# Designing an antibody Fv against TrpR

The target is TrpR (YerC/YecD) from Pseudomonadota.

Target sequence, possibly a single domain of the protein: MRPVFKEAEESLYQTILTLENENECRCFFSDLCTPAELEALIDRWAVVPHIANGLPYRRIHEMTGVSVTTIGRVARFLTDGSGGYKNALKKWSSAPYAANSRSNKDD

Starting Fv, numbered sequentially along each chain: VH: QVQLVQSGSELKKPGASVKVSCKASGYTFTDYNIHWVRQAPGQGLEWMGWIEAEEGEPTYADDFKGRFVFSLDTSVSTAYLQISSLKAEDTAVYYCARSDFDNGDPAYWGQGTLVTVSS VL: DIVMTQSPLSLPVTPGEPASISCKSSQSLFNYPYGEDNIAWYLQKPGQSPQLLIYWASKRASGVPDRFSGSGSGTDFTLKISRVEAEDVGVYYCKQNFFLPAFGQGTKLEIK

Structure prediction before any mutation:
Amino acid sequence: MRPVFKEAEESLYQTILTLENENECRCFFSDLCTPAELEALIDRWAVVPHIANGLPYRRIHEMTGVSVTTIGRVARFLTDGSGGYKNALKKWSSAPYAANSRSNKDD
Amino acid sequence: QVQLVQSGSELKKPGASVKVSCKASGYTFTDYNIHWVRQAPGQGLEWMGWIEAEEGEPTYADDFKGRFVFSLDTSVSTAYLQISSLKAEDTAVYYCARSDFDNGDPAYWGQGTLVTVSS
Amino acid sequence: DIVMTQSPLSLPVTPGEPASISCKSSQSLFNYPYGEDNIAWYLQKPGQSPQLLIYWASKRASGVPDRFSGSGSGTDFTLKISRVEAEDVGVYYCKQNFFLPAFGQGTKLEIK
């Protein structure tokens, strides 16, 4: 096997864990990904909440522009994957981001 | 106009299987998810899962992974619920319901199918 | 899993009076892409299939009278009937649709 890849994989995850805000994420992922790769990542995430809500795939396609094939693949991972999407949804919905965002800027 | 018509009541013995049908009309069948909801006698509603009608992709609630299988026949616009190895606690009314296109909530319901499991 | 807890479980009401039913979720139901709380309310009249009353916490479904209103955010939600009528008898359920739908236990509304 290739143990160097596993060390590099772990290093990537540890590096992602150091990102502290949206701007740092934007910079890191913009450097890490080609524009096409980043677009694909964004597309996959964009459909997760709609799939979780049980919307028909055709409606999700209308809302997001993401292909039905990609929507179906994401749906299978949401239910039968590693739990990454499920956990991210839970954390995202419980974050106080909207309140903090407004109070920080509208004074 | 939108109609979901379910098959008639069933009386089964423990260990048998049952297949409930849900025939849809008044809309394009493959454009909507079909939910299945259980209601035991005197009890509340339990969401069992849904099936995506274009690709036939089922999603099951945790308590319904196993003996419960959702399927479709798109040629006759019909969804099916099959329950194997029936137990007495499976005695319930089983509803099918079509999702709303914009919000995903079940909005159009079948009349329900009573499945009774007794020795 | 997201647990939905309703109160009261039984609600006797005199016709013409208001009614209020509470539903609490075990986690926030706020869905950022929609900007809405992903909760619906259903009525099951005696001997009938459930019917959708409210979706996205406060939006009335088609054909639902304006005496029904929904409110709340985050984890605390309320269904209100401004003036209860005889045809409003039945069991009311809240249901989250944030992830893997789940119903509350139900609230039986009775006329007295």

Nothing here has been tested at the bench: all structures and effects on binding are a model's predictions.

## 1. Heavy-chain G104E

Heavy-chain Gly104, in CDR-H3, only grazes target Asn53, Gly54 and Leu55. Given G104E, the model expects essentially unaltered binding, so the starting design remains the baseline, the best design so far.

The glutamate rests against those same residues, but heavy-chain Phe101 loses touch with target Pro56 and Glu62, among other shifts. Gains and losses may cancel.

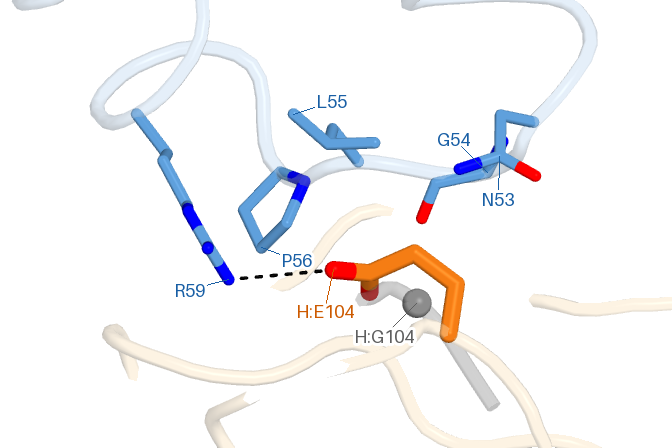
Heavy-chain G104E, with the old side chain in gray, the new one in orange, and target Asn53, Gly54, Leu55, Pro56 and Arg59 in blue. Each close-up shows one of several predicted models, with close polar atoms joined by dashes; a bond that most other predictions lack is treated as absent in the text.

## 2. Light-chain S28T

Light-chain Ser28, in CDR-L1, hydrogen-bonds to the backbone of target Ser93. The short version for S28T: likely no change in binding, and the baseline stands.

Threonine leans on target Ser93 without that bond, while a salt bridge appears between heavy-chain Lys65 and target Asp80, and a backbone hydrogen bond between light-chain Leu100 and target Ala52. The trade seems about even.

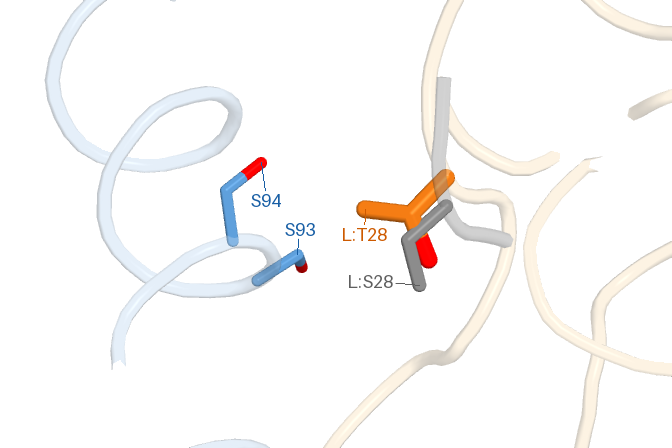
Light-chain S28T beside target Ser93 and Ser94.

## 3. Heavy-chain E54L

Heavy-chain Glu54, in CDR-H2, has no lasting contact with the target. The E54L mutant is assessed here, and its predicted binding is stronger than the baseline's. The swap is carried forward.

Leucine settles against target Val68. A hydrophobic side chain probably suits this spot because it can cover the valine, whereas a carboxylate prefers to stay in water.

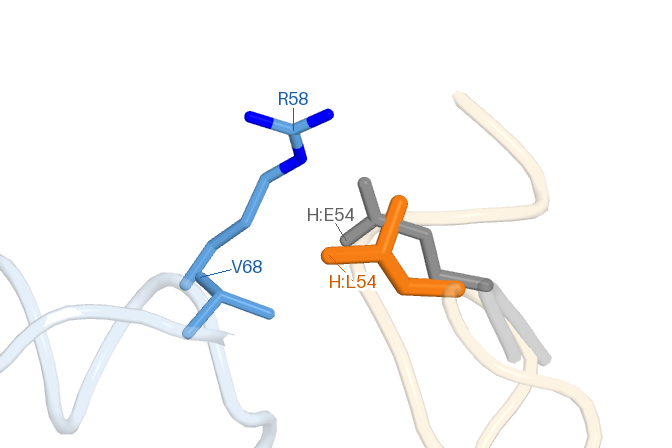
Heavy-chain E54L with target Arg58 and Val68.

## 4. Heavy-chain F101S

Heavy-chain Phe101, in CDR-H3, lies against target Arg59 and Glu62. Placed in the baseline, F101S does not appreciably alter predicted binding and is not kept.

Serine only brushes target Pro56, Arg59 and Leu55. Since removing the ring costs so little, the phenylalanine may contribute only modestly, though contacts shifting elsewhere could mask a loss.

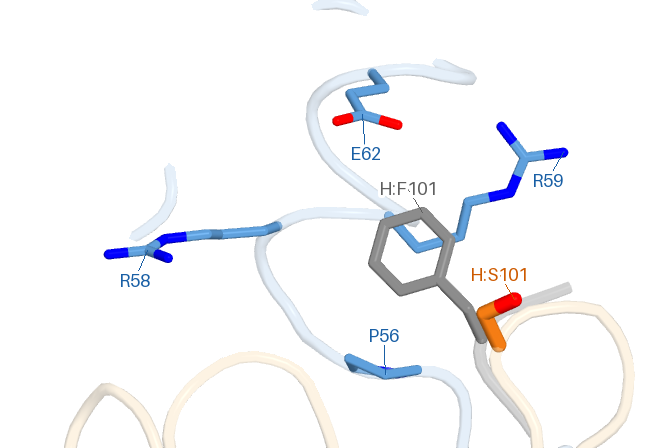
Heavy-chain F101S with target Pro56, Arg58, Arg59 and Glu62.

## 5. Heavy-chain D100N/F101M and light-chain G35S

In CDR-H3, heavy-chain Asp100 skims target Pro56, and heavy-chain Phe101 meets target Arg59 and Glu62. Light-chain Gly35, in CDR-L1, has no stable partner on the target. Given D100N/F101M with G35S, the model expects about the same binding, so the baseline holds.

Methionine keeps the contact with target Arg59, while the new asparagine and serine make no consistent contact. A flexible nonpolar chain may be an adequate substitute for phenylalanine without adding anything.

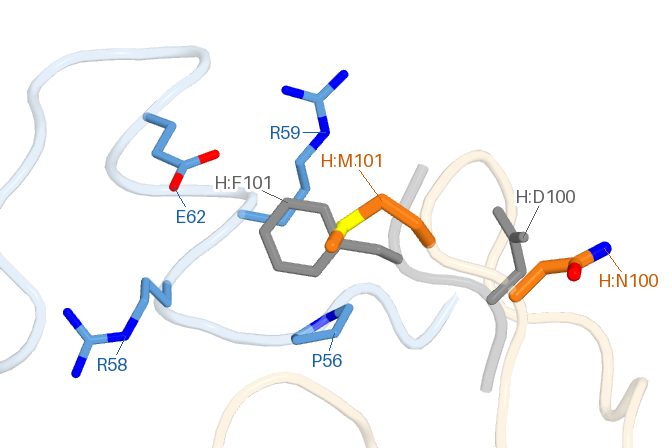
Heavy-chain D100N/F101M with target Pro56, Arg58, Arg59 and Glu62.

## 6. Heavy-chain G104K and light-chain Y34I/G35N

Light-chain Tyr34, in CDR-L1, hydrogen-bonds to target His50 and Asn53 and nestles against them and Leu55. Light-chain Gly35 has no regular contact, and heavy-chain Gly104 grazes target Asn53 to Leu55. The short version for G104K with Y34I/G35N: likely far worse binding. The mutant is dropped.

The model cannot place this Fv reliably, so there are no new contacts to read. Isoleucine lacks both the ring and the hydroxyl of tyrosine, making Y34I a plausible cause, but replacing either glycine could also crowd or strain a loop.

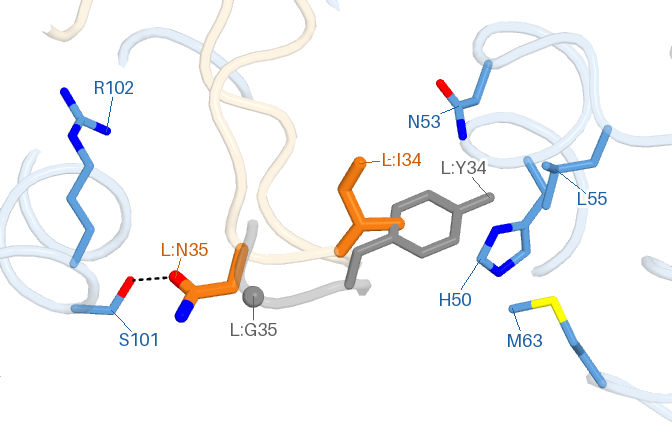
Light-chain Y34I/G35N with target residues including His50, Asn53 and Leu55.

## 7. Heavy-chain S99R and light-chain N31D/F98W

Heavy-chain Ser99, in CDR-H3, lightly touches target Gly54 and Pro56. Light-chain Asn31, in CDR-L1, hydrogen-bonds to target Asn53, and light-chain Phe98, in CDR-L3, rests on target Ser93. It is S99R with N31D/F98W that is assessed here, and its computed binding is far weaker than that of the baseline, which stays.

No trustworthy bound arrangement emerges. Arginine or tryptophan may be too bulky, or aspartate may fail because its side chain cannot donate a hydrogen bond as asparagine's can. These effects cannot be separated.

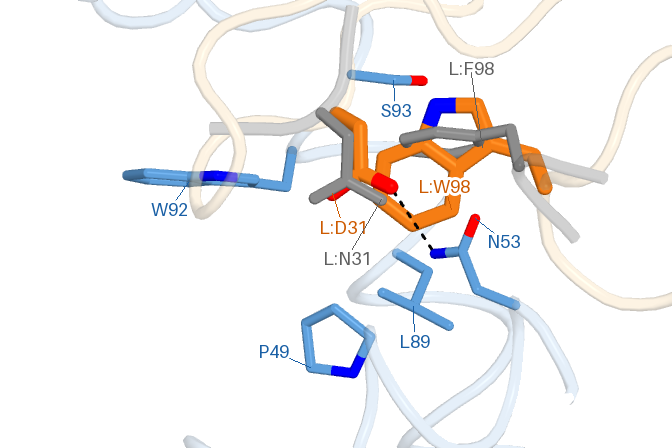
Light-chain N31D/F98W with target Pro49, Asn53, Leu89, Trp92 and Ser93.

## 8. Light-chain F98I

Light-chain Phe98, resting on target Ser93, now changes alone. Introduced into the baseline, F98I leaves modelled binding much as it was and is not retained.

Isoleucine makes only glancing contact with target Ala52 and Asn53. The ring's contact with target Ser93 therefore seems dispensable in this baseline.

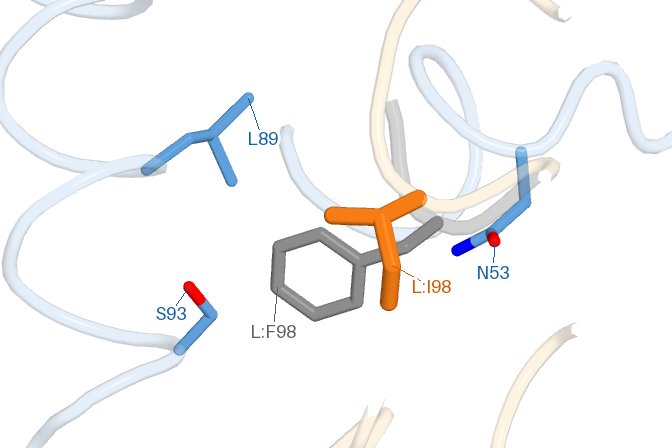
Light-chain F98I with target Asn53, Leu89 and Ser93.

## 9. Heavy-chain F101W

Heavy-chain Phe101 still lies against target Arg59 and Glu62. Given F101W, the model expects improved binding, and this mutant becomes the baseline.

Tryptophan spreads across target Pro56, Arg58, Arg59 and Lys105, while heavy-chain Asp31 stops pressing against target Arg58. A broad, electron-rich indole generally suits proline rings and cationic side chains. That wider reach may explain why tryptophan helps where serine and methionine make little difference.

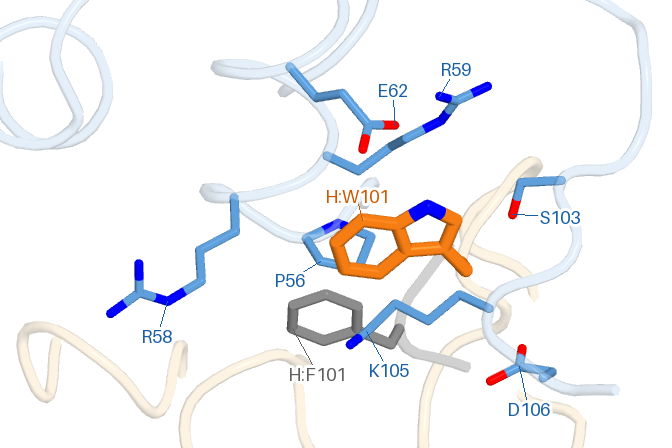
Heavy-chain F101W with target residues including Pro56, Arg58, Arg59, Glu62 and Lys105.

## 10. Light-chain F30Y

Light-chain Phe30, in CDR-L1, makes no persistent contact with the target. The short version for F30Y: binding is likely unchanged, and phenylalanine stays.

Tyrosine finds no partner either, so its added hydroxyl presumably has nothing to offer the interface.

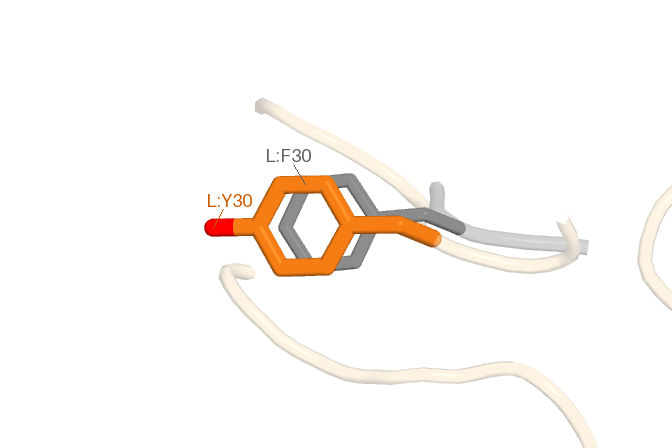
Light-chain F30Y, with no target residue near enough to be drawn.

## 11. Heavy-chain E57P/G104E and light-chain Y34D

Heavy-chain Glu57, in CDR-H2, forms a salt bridge with target Arg76, and heavy-chain Gly104 skims target Asn53 to Leu55. Light-chain Tyr34 engages target His50, Asn53 and Leu55, and its backbone hydrogen-bonds to target Asn100. The mutant assessed here combines E57P/G104E with Y34D, and its predicted binding is far weaker than the baseline's. It is discarded.

The model finds no dependable way to seat it. G104E alone is tolerated in the starting design, so suspicion falls on proline, which removes a charge and constrains the backbone, and on the loss of tyrosine. Both mutants lacking light-chain Tyr34 fare very badly, although neither isolates it.

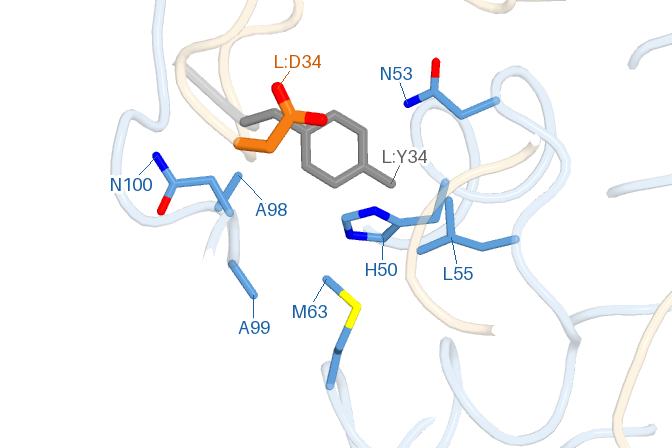
Light-chain Y34D laid onto the earlier design's pose, with target residues including His50, Asn53, Leu55 and Asn100.

## 12. Heavy-chain E55A/E57D/W101Y

In CDR-H2, heavy-chain Glu55 touches target Val68 and heavy-chain Glu57 pairs with target Arg76. Heavy-chain Trp101 covers target Pro56, Arg58, Arg59 and Lys105. Swapped into the baseline, E55A/E57D/W101Y boosts predicted binding, and all three swaps are kept.

The alanine and aspartate both sit against target Tyr57. The aspartate also hydrogen-bonds to it and preserves the salt bridge to target Arg76. The new tyrosine contacts target Pro56, Arg59 and Glu62, hydrogen-bonding to Glu62 and the Arg59 backbone. Heavy-chain Glu52 gains a bond to the backbone of target Tyr57. Shorter side chains may let CDR-H2 fit more closely while tyrosine adds polar anchoring, but no single swap can take the credit.

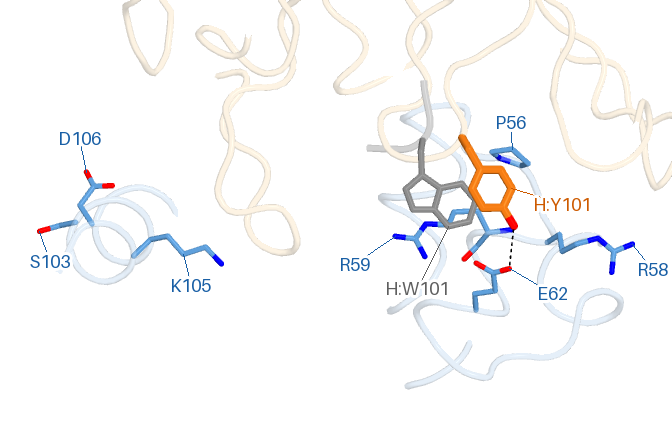
Heavy-chain W101Y with target residues including Pro56, Arg58, Arg59 and Glu62.

## 13. Light-chain P33A

Light-chain Pro33, in CDR-L1, sits against target Pro49 and Trp92. Given P33A, the model expects better binding, making this the new baseline.

Alanine keeps only the contact with target Pro49. Nearby, however, light-chain Asn31 gains a hydrogen bond to that residue's backbone, and light-chain Phe30 reaches target Ser93. Removing proline's constraint may let the loop settle better. This apparently outweighs losing the salt bridge from heavy-chain Asp57 to target Arg76 and the contacts of light-chain Tyr32 with target Tyr97.

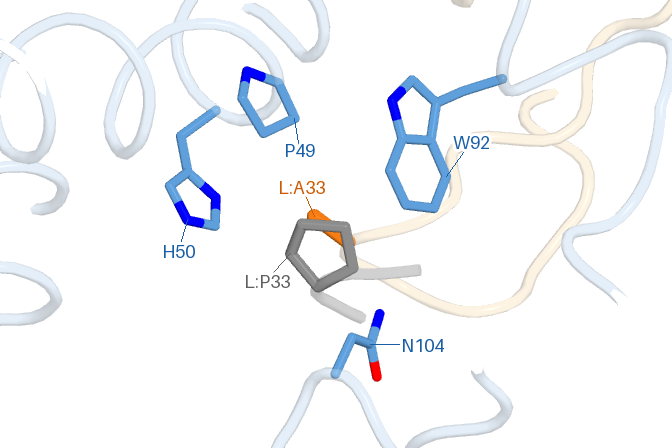
Light-chain P33A with target Pro49, His50, Trp92 and Asn104.

## 14. Light-chain N31K

Light-chain Asn31 now hydrogen-bonds to the backbone of target Pro49. The short version for N31K: likely worse binding, so asparagine stays.

Lysine touches target Pro49 without the hydrogen bond, and light-chain Tyr32 loses its own contact with that proline. The short amide probably fits the backbone carbonyl in a way that a long, charged chain does not.

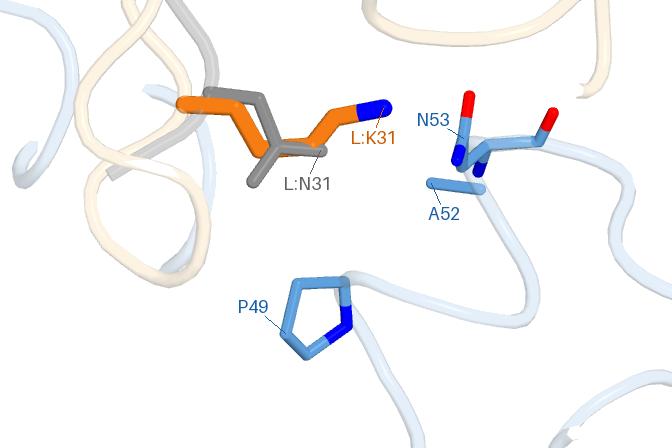
Light-chain N31K with target Pro49, Ala52 and Asn53.

## 15. Heavy-chain E52D and light-chain F30Y/F98Y

Heavy-chain Glu52, in CDR-H2, lies against target Tyr57 and hydrogen-bonds to its backbone. Light-chain Phe30 touches target Ser93, and light-chain Phe98 meets target Leu89, Lys90 and Ser93. It is E52D with F30Y/F98Y that is assessed here, and its modelled binding is on par with the baseline's. The swaps are not adopted.

Aspartate reproduces the glutamate's contacts. Light-chain Tyr98 adds a hydrogen bond to the backbone of target Leu89, but light-chain Tyr30 hardly reaches the target, and light-chain Tyr32 lets go of target Trp45. Such losses plausibly offset the gains.

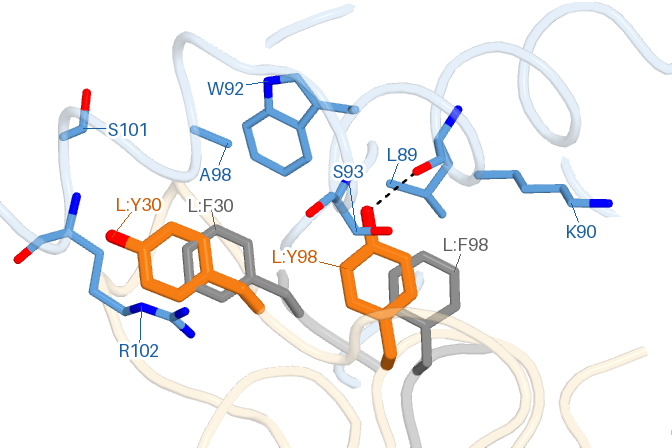
Light-chain F30Y/F98Y with target residues including Leu89, Lys90, Ser93 and Arg102.

## The resulting design

The best design overall is mutant 13, which carries heavy-chain E54L/E55A/E57D/F101Y and light-chain P33A. It is predicted to bind far better than the starting Fv, and its interface is modelled with confidence.

Its sequence: VH: QVQLVQSGSELKKPGASVKVSCKASGYTFTDYNIHWVRQAPGQGLEWMGWIEALAGDPTYADDFKGRFVFSLDTSVSTAYLQISSLKAEDTAVYYCARSDYDNGDPAYWGQGTLVTVSS VL: DIVMTQSPLSLPVTPGEPASISCKSSQSLFNYAYGEDNIAWYLQKPGQSPQLLIYWASKRASGVPDRFSGSGSGTDFTLKISRVEAEDVGVYYCKQNFFLPAFGQGTKLEIK

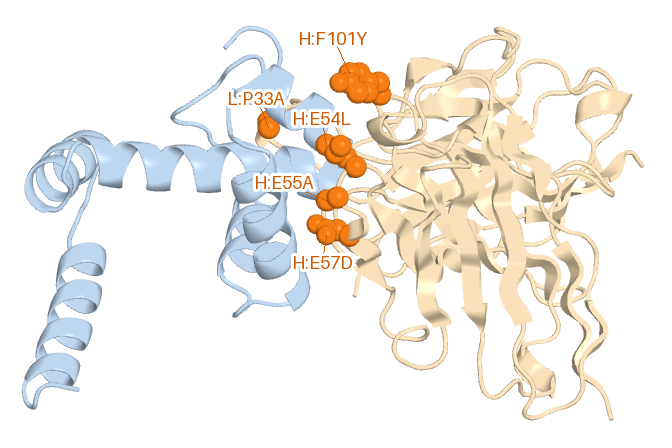
The whole final complex, with the target in pale blue, the binder in pale orange and the side chains that differ from the start as orange spheres.

## What this target wants from a binder

In CDR-H3, the predictions favor a large aromatic at heavy-chain position 101, against target Pro56, Arg58 and Arg59. Tryptophan helps on its own, and tyrosine, which also hydrogen-bonds to target Glu62, belongs to a still better combination. Heavy-chain Asp31 and Asp102 supply negative charges for target Arg58 and Arg59, respectively.

In CDR-H2, they favor a hydrophobic side chain at heavy-chain position 54, facing target Val68. Around target Tyr57, they favor the short heavy-chain Ala55 and Asp57, though only as part of that same combination, alongside an acidic residue at heavy-chain position 52.

On the light chain, they favor Tyr34 for hydrogen bonds to target His50 and Asn53, the amide of light-chain Asn31 for the backbone of target Pro49, and alanine over proline at light-chain position 33. Light-chain positions 28, 30 and 98 appear to tolerate modest swaps without benefit.

The predictions argue against lysine at light-chain position 31. Less certainly, because the evidence comes from combined swaps, they also discourage replacing light-chain Tyr34, putting proline at heavy-chain position 57, or crowding the area around target Gly54 with long, positively charged side chains.